Mutating a minibinder against the bacterial protein YwlF

Target, the putative sugar phosphate isomerase YwlF: MRIAFANDHAAVAMRQPLLEELAALGHEVLDLGARDESRTDYPDFARAVGDALHRGQADRGIVVCGTGVGICIAANKLRGIRCALVTDEYAAVMSRRHNDANVLALRGREFDPDLNRKLLRRWLETPFDGDERHQRRIDKIARLEELNE

Starting binder, 71 residues: EVSFRLLLSSERFDSVWRFLRDKRDDFPDGEKFTYRGLEFYIEDKGDFVYVYVKDGDADPFTILFRRRRRR

Here is the predicted structure of the unmutated complex.
């Protein structure tokens, strides 16, 4: 699978464990940076990942900032993006099974890299259930985007 | 600072991606080249190949592949 990956400056140390996990799982990675700790703005990275998905350049996205919260908020402003902030295994599984999340947000600061590797693996391996009720709710989410137009 | 807003068409991007995927086991460490108007720099990390890509004045990005088993 082709994965778009981006982080802000707060999550640079988390890059290597996550990029290595993605490649070890056999995924191909479009790495959008940031690669050093020079100050950056996380919404720019959320946009870069969203653009890659919109253009068919990636199948899924992964975004990382200090807590994951801000970059998740920013990603969810983008049309067609369903970003899930995941800090435990239950959220990793259920955001895929029920919500068909297409972008994963992870905590990058003061957080166990081995836990993030596990969360990433669980999120990527879990299919959407395809249940009619979950699809209906996803469709309603998409209609909310139209109201803001 | 960061601007991945690539100006590449989807066709050009897919062509470049396929080229790099097909050649990932053949690039020596430190190789530099141009292909379809892009500049490339290869970093071999053993099991992984990092391909640094520069599109003119746009910010560079990286593509990461796992090496295939050689034949």
């Amino acid at each position: 699978m082709r994965i778009a990956f981006a982080n802000d400056h707060a999550a640079v140390a988390m890059r290597q464990p996550l990029l290595e996990e993605l490649a070890a799982l056999g995924h191909e990675v479009l790495d959008l940076g940031a690669r050093d700790e020079s100050r950056t703005d996380y919404p720019d990275f959320a946009r870069a990942v969203g653009d890659a998905l919109h253009r068919g350049q990636a199948d899924r996205g992964i975004v990382v900032c200090g807590t994951g919260v801000g970059i998740c908020i920013a990603a969810n402003k983008l049309r067609g993006i369903r970003c899930a902030l995941v800090t435990d295994e239950y959220a990793a599984v259920m955001s895929r099974r029920h919500n068909d999340a297409n972008v994963l947000a992870l905590r990058g600061r003061e957080f166990d890299p081995d836990l993030n590797r596990k969360l990433l693996r669980r999120w990527l391996e879990t299919p959407f259930d395809g249940d009619e009720r979950h699809q209906r709710r996803i469709d309603k989410i998409a209609r909310l985007e139209e109201l803001n137009e | 600072e960061v601007s991945f807003r690539l100006l590449l068409s989807s066709e050009r991007f897919d062509s470049v991606w396929r080229f790099l995927r097909d050649k990932r086991d053949d690039f020596p460490d430190g190789e530099k080249f141009t292909y379809r108007g892009l500049e490339f720099y290869i970093e071999d990390k053993g099991d992984f190949v990092y391909v640094y890509v520069k599109d003119g004045d746009a910010d560079p990005f990286t593509i990461l592949f796992r090496r295939r088993r050689r034949r």

The site centres on the target strand running from Glu28 to Asp31, with Arg2 on another strand and a nearby helix bearing Leu19, Glu20, Ala23 and Ala24. The binder's fourth strand pairs with the Glu28–Asp31 strand through backbone hydrogen bonds, while its first helix lies over the side chains. All structures and binding effects here come from computation rather than measurement.

1. R5W/L6A alters the binder's N-terminal loop, where Arg5 has no steady contact and Leu6 grazes target Arg55. The predicted affinity is compromised. The mutant has no reliable pose, and such sparse original contacts do not explain the loss.

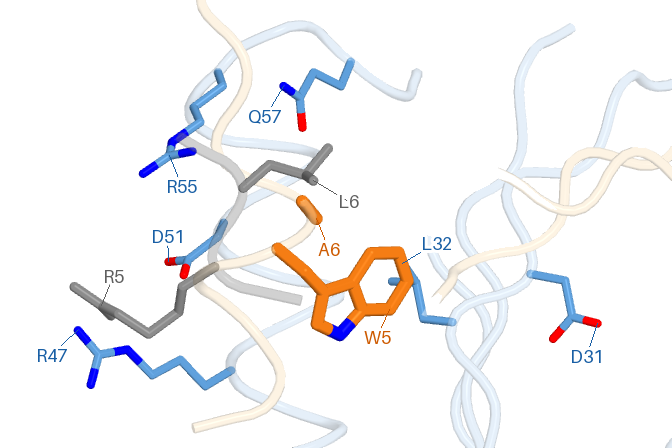
R5W/L6A overlaid on the parent pose near target Asp31, Leu32, Arg55 and Gln57, with old side chains gray, new ones orange and target residues blue. These views use one predicted model apiece and draw its polar contacts as dashes; some don't hold up in repeat predictions, and the text doesn't count them.

2. R5A/W17Y changes the same free arginine and binder Trp17, in the first helix, which packs against target Arg2, Glu28, Val29 and Leu30 and hydrogen-bonds to Glu28. Predicted binding is much worse, with no dependable pose. Tyrosine probably cannot match both the indole's breadth and the placement of its hydrogen-bond donor.

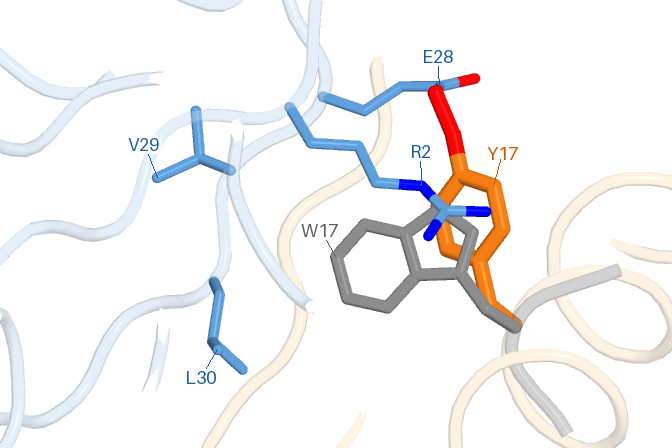
W17Y beside target Arg2, Glu28, Val29 and Leu30.

3. S10L/I63L replaces binder Ser10, a helix residue brushing target Arg55, and Ile63, a fourth-strand residue just reaching target Val29 and Leu30. Computed binding holds about steady. Leu10 packs against target Gly56 and Gln57, Leu63 against Leu30, and binder Leu6 against Gln57. However, binder Trp17 loses its Glu28 hydrogen bond and Leu30 contact, and binder Arg21 its packing on Glu28. Gains and losses may cancel, and the parent sequence stays.

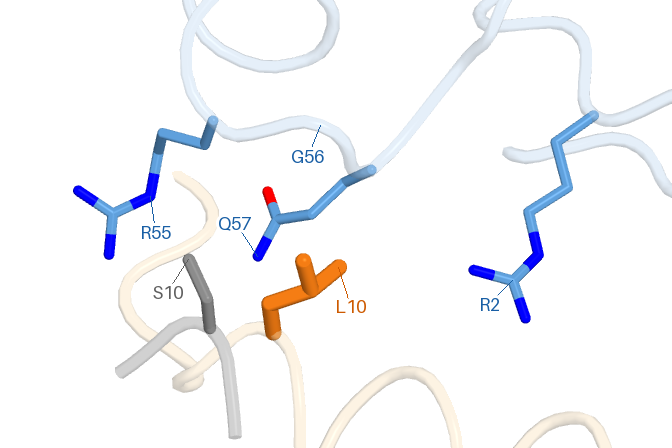
S10L beside target Arg2, Arg55, Gly56 and Gln57.

4. V2L/W17L enlarges binder Val2, a loop residue resting on target Phe45, and makes Trp17, over the target strand, aliphatic. The mutant is predicted to bind less well and cannot be placed with confidence. Leucine at 17 offers less surface and no donor for target Glu28, a plausible cause.

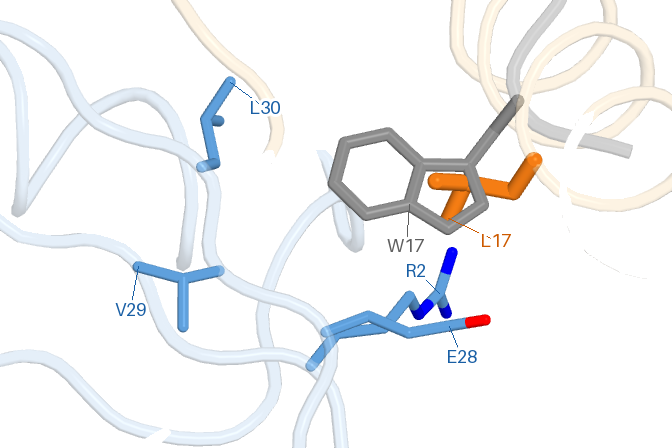
W17L beside target Arg2, Glu28, Val29 and Leu30.

5. L6Y/L64W/F65N/R66F changes loop residue Leu6 and much of the binder's fourth strand. Leu64 pairs with target Val29 and packs against it, Leu19 and Ala23; Phe65 lies on target Glu28; Arg66 covers target Ala23 and Ala24 and hydrogen-bonds to the Ala24 backbone. The binder is expected to bind far less tightly, and its pose is uncertain. Tryptophan may crowd the strand pairing, and phenylalanine lacks arginine's donors, but the effects cannot be separated.

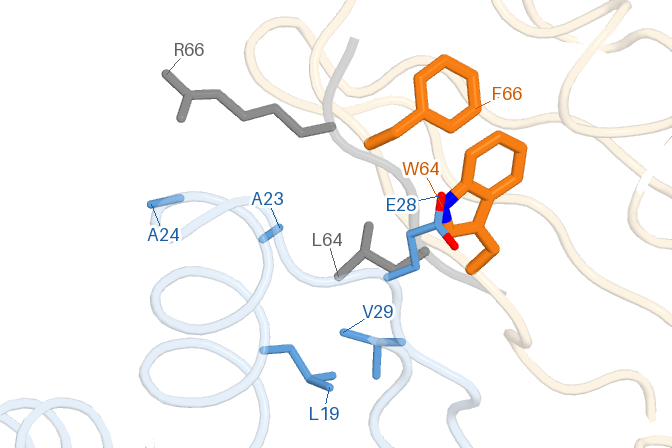
L64W/R66F overlaid on the parent pose, with target Leu19, Ala23, Ala24, Glu28 and Val29.

6. F4Y/R21E adds a hydroxyl to binder Phe4, a loop residue against target Leu32 and Ala48, and reverses the charge of binder Arg21. This helix residue forms a salt bridge with target Glu28 while lying close to the like-charged target Arg2. Predicted binding is reduced, and no convincing pose emerges. A glutamate facing Glu28 would likely turn attraction into repulsion.

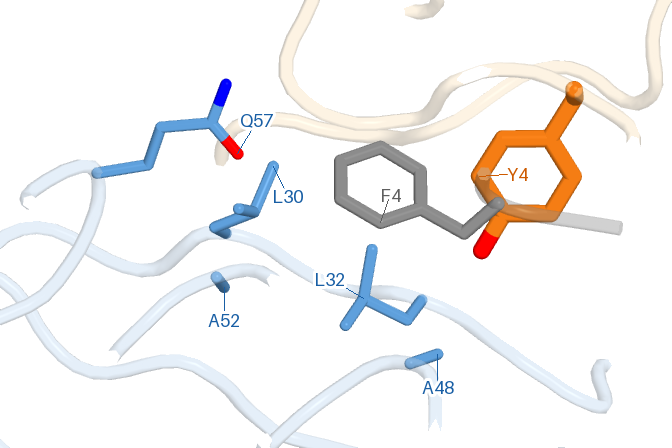
F4Y overlaid on the parent pose, with target Leu30, Leu32, Ala48, Ala52 and Gln57.

7. F4Y/S10W combines that loop substitution with a tryptophan where binder Ser10 skims target Arg55. The computed affinity is severely compromised, leaving no trustworthy pose. Leucine was accommodated at 10, so an indole may be too bulky, although a contribution from Tyr4 cannot be excluded.

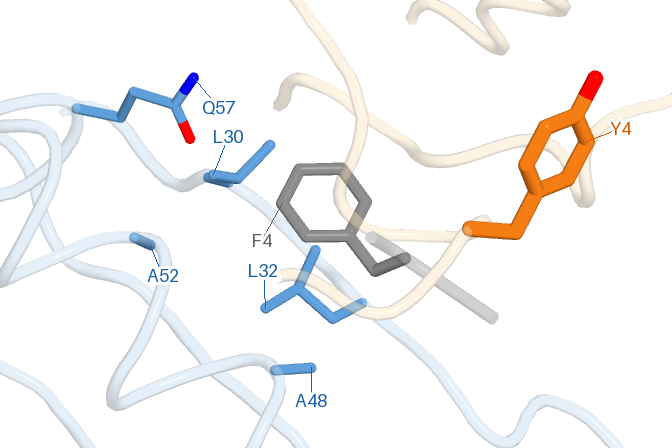
F4Y overlaid on the parent pose near target Leu32, Ala48 and Gln57.

8. W17M/F61I removes two binder aromatics that both touch target Leu30, one from the helix and one from the fourth strand. Modelled binding is worse, and the placement unreliable. Smaller side chains would presumably leave Leu30 less covered, and methionine cannot donate the hydrogen bond to target Glu28.

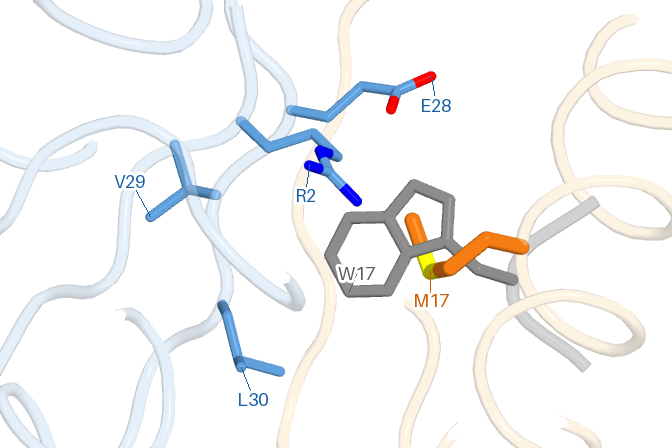
W17M beside target Arg2, Glu28, Val29 and Leu30.

9. L6E/R21Y puts an acid where binder Leu6 brushes target Arg55 and a ring where Arg21 pairs with target Glu28. Predicted binding is much lower, without a secure pose. Tyrosine cannot form the salt bridge, which may account for part of the drop.

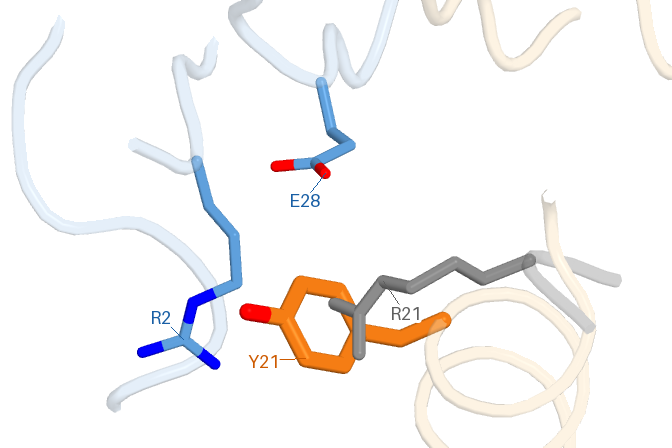
R21Y beside target Arg2 and Glu28.

10. R21T/R66Y replaces the binder arginines that engage the target's Glu28 side chain and Ala24 backbone, respectively. The mutant is predicted to bind far more weakly and has no well-defined pose. Threonine is short and neutral, and tyrosine lacks arginine's flexibility, so both polar links may be lost.

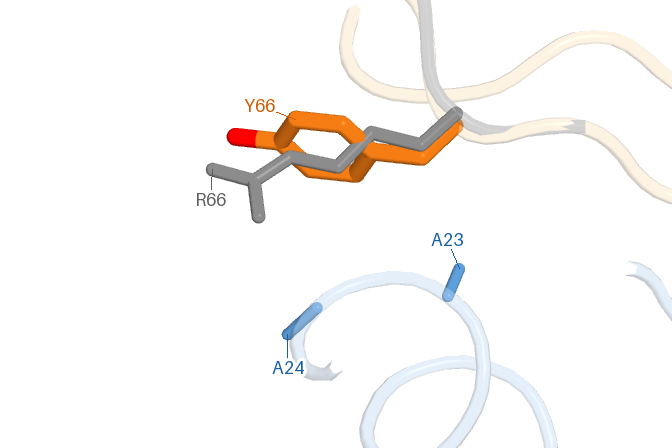
R66Y beside target Ala23 and Ala24.

11. E1D/R21H shortens binder Glu1, which has no lasting contact, and puts histidine in place of the arginine paired with target Glu28. The binder is expected to bind much less tightly, with its pose in doubt. Histidine, shorter and mostly uncharged, is the likelier culprit.

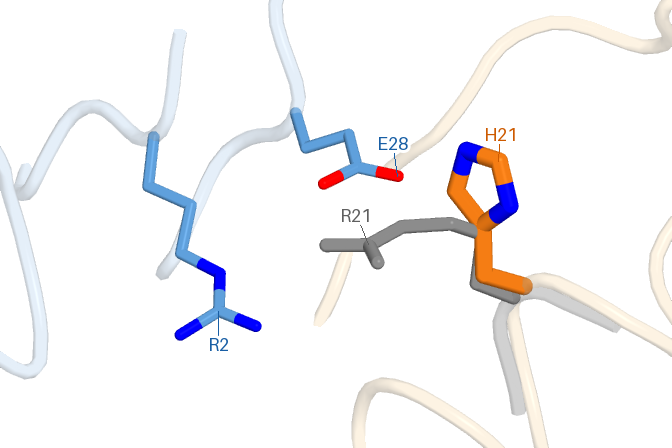
R21H beside target Arg2 and Glu28.

12. R5Q/W17F changes the binder's unengaged Arg5 and swaps the indole over target Glu28 to Leu30 for a phenyl ring. Computed binding is sharply reduced, and there is no credible pose. Aromatic character alone seems insufficient at 17, as phenylalanine is smaller and has no donor.

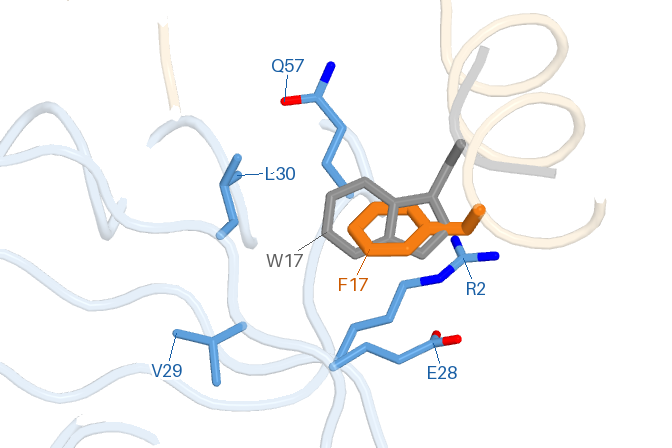
W17F beside target Arg2, Glu28, Val29, Leu30 and Gln57.

13. W17Y/R66D alters binder Trp17, on the target strand, and Arg66, on the target helix at Ala23 and Ala24. The predicted affinity is badly compromised, with no reliable placement. Beyond the probable cost of losing the indole, aspartate cannot donate a hydrogen bond to the Ala24 backbone.

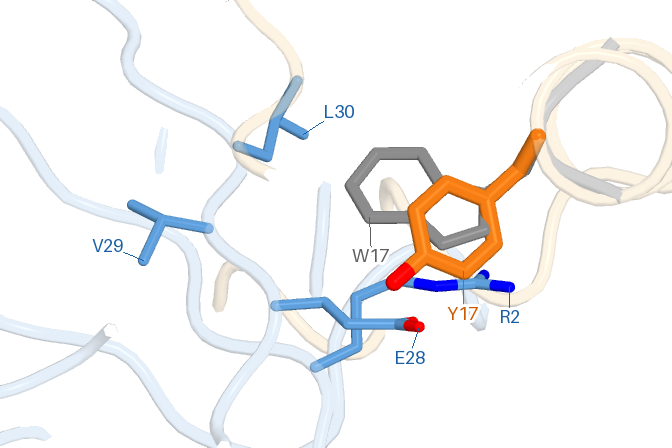
W17Y overlaid on the parent pose, with target Arg2, Glu28, Val29 and Leu30.

14. D14E/T62N lengthens binder Asp14, a helix residue salt-bridged to target Arg2, and replaces fourth-strand Thr62, which pairs with target Asp31 and hydrogen-bonds to Arg35. Predicted binding is better, and this mutant becomes the parent sequence. Glu14 keeps the salt bridge, while Asn62 keeps threonine's contacts and also packs against Arg35. Binder Tyr50 gains hydrogen bonds to target Arg15 and Asp31. Both mutations preserve polar character with a little more reach, and either could be responsible.

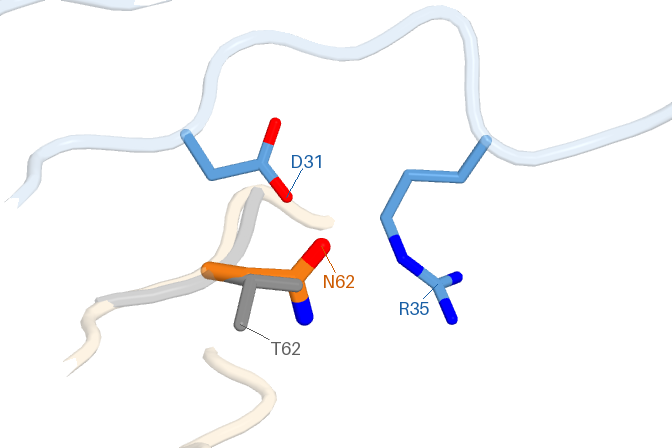
T62N beside target Asp31 and Arg35.

15. L8F/W17Y/Y52P/R66D changes binder Leu8 and Tyr52, now in light contact with target Gln57 and Arg35, respectively, along with Trp17 over the target strand and Arg66 at target Ala23 and Ala24. Modelled binding is far lower, and no firm pose results. The pair from mutant 13 probably hurts again, and proline may distort the binder's third strand.

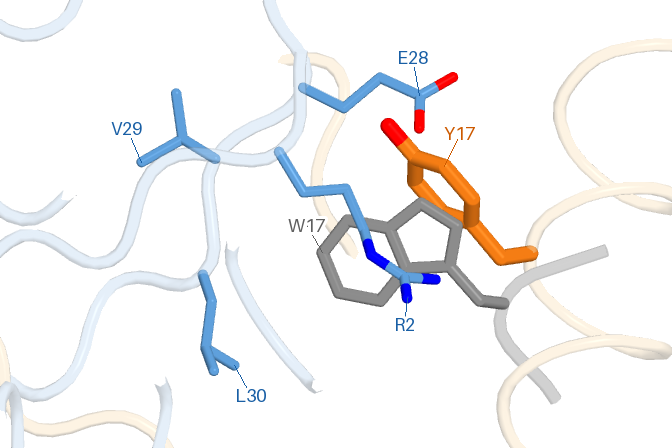
W17Y overlaid on the parent pose beside target Arg2 and Glu28 to Leu30.

16. R5M/L64I replaces the binder's free Arg5 and shifts the branch point of Leu64, which sits against target Leu19, Ala23 and Val29. The mutant is predicted to bind better and becomes the parent sequence. Met5 makes no steady contact; Ile64 gives up Ala23 but retains Leu19, Val29 and the backbone pairing. Binder Phe4 picks up target Leu32 and Phe45, and Phe48 picks up Ala24. Binder Phe13 leaves target Leu30, and Tyr50 loses its bonds to Arg15 and Asp31. A β-branched residue may steady the pairing strand, though Met5 could contribute indirectly.

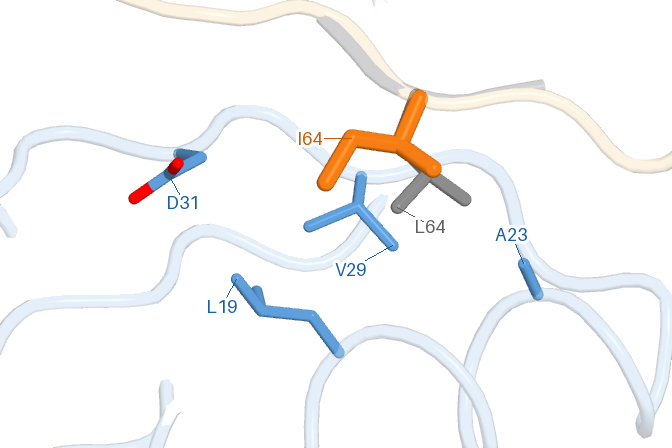
L64I beside target Leu19, Ala23, Val29 and Asp31.

17. E14F/W17F/F48Q/I63L changes binder Glu14, paired with target Arg2; Trp17, over the target strand; third-strand Phe48, against target Glu20, Ala23 and Ala24; and Ile63, grazing target Val29. The binder is expected to bind far less tightly, and its position is unresolved. Giving up the salt bridge, the indole and the ring on the target helix together is probably too costly.

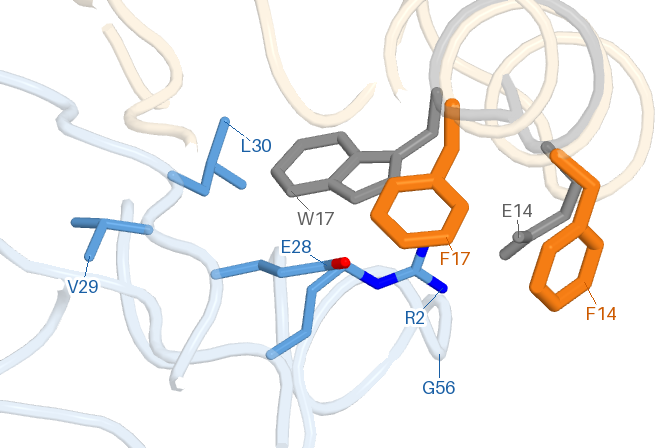
E14F/W17F overlaid on the parent pose, with target Arg2, Glu28, Val29, Leu30 and Gly56.

18. E1S/V2L/F4Y/D22E mainly alters the binder's N-terminus. Glu1 lies near the like-charged target Asp44, Val2 rests on target Phe45, Phe4 touches target Leu32, Phe45 and Ala48, and helix residue Asp22 has no steady partner. Predicted binding is enhanced, and the mutations are kept. Leu2 only brushes target Arg55, while Ser1, Tyr4 and Glu22 make no lasting contact. Binder Tyr50 loses a hydrogen bond to target Glu20, and Arg66 its packing on Ala23 and Ala24. Relief of repulsion at Asp44 may help, but the contacts do not otherwise explain the gain. V2L and F4Y also appeared in mutants 4, 6 and 7, which suggests their partners there, or the different parent, mattered.

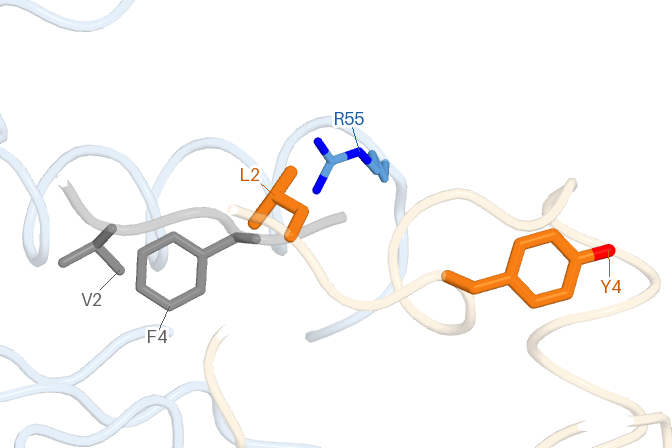
V2L/F4Y near target Arg55, with the previous binder overlaid on the new pose.

Mutant 18 is the best design overall, carrying E1S/V2L/F4Y/R5M/D14E/D22E/T62N/L64I. It is predicted to bind far better than the starting binder, with a confidently modelled interface.

Final binder: SLSYMLLLSSERFESVWRFLREKRDDFPDGEKFTYRGLEFYIEDKGDFVYVYVKDGDADPFNIIFRRRRRR

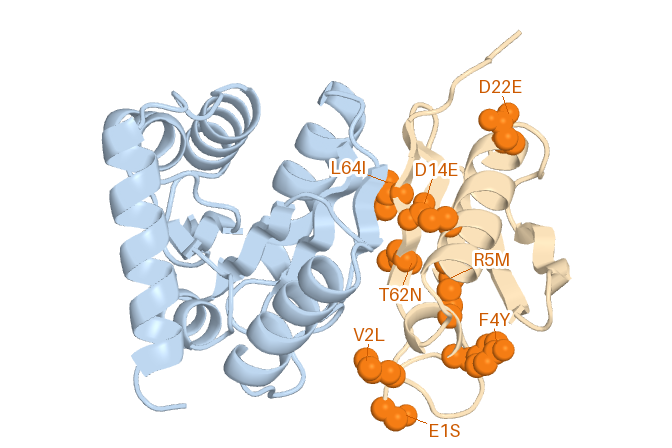
The final complex, with the target pale blue, the binder pale orange and side chains differing from the start as orange spheres.

The predictions favor a binder that pairs its fourth strand with target Val29 and Asp31. Binder position 64 suits a modest aliphatic such as isoleucine against target Leu19 and Val29, and position 62 a small polar residue such as asparagine, hydrogen-bonded to Asp31. In the binder's helix, they favor tryptophan at 17 to cover the target strand and bond to Glu28, arginine at 21 to pair with Glu28, and an acid at 14 for target Arg2.

Around this core, the model retains binder Phe48 on the target helix, Phe61 on Leu30 and Leu32, Phe65 on Glu28, Tyr52 on Arg35, and Arg66 bonded to the Ala24 backbone. Binder Leu6 packs against target Leu30 and, with Phe13, engages Gln57. Packing by binder residues 2 and 4 appears dispensable.

The predictions argue against replacing binder Trp17, Arg21 or Arg66, since every mutant that did so fared worse, and more tentatively against changing Leu6 or putting tryptophan at 10 or 64. No mutation was tested alone, so each of these preferences remains an inference.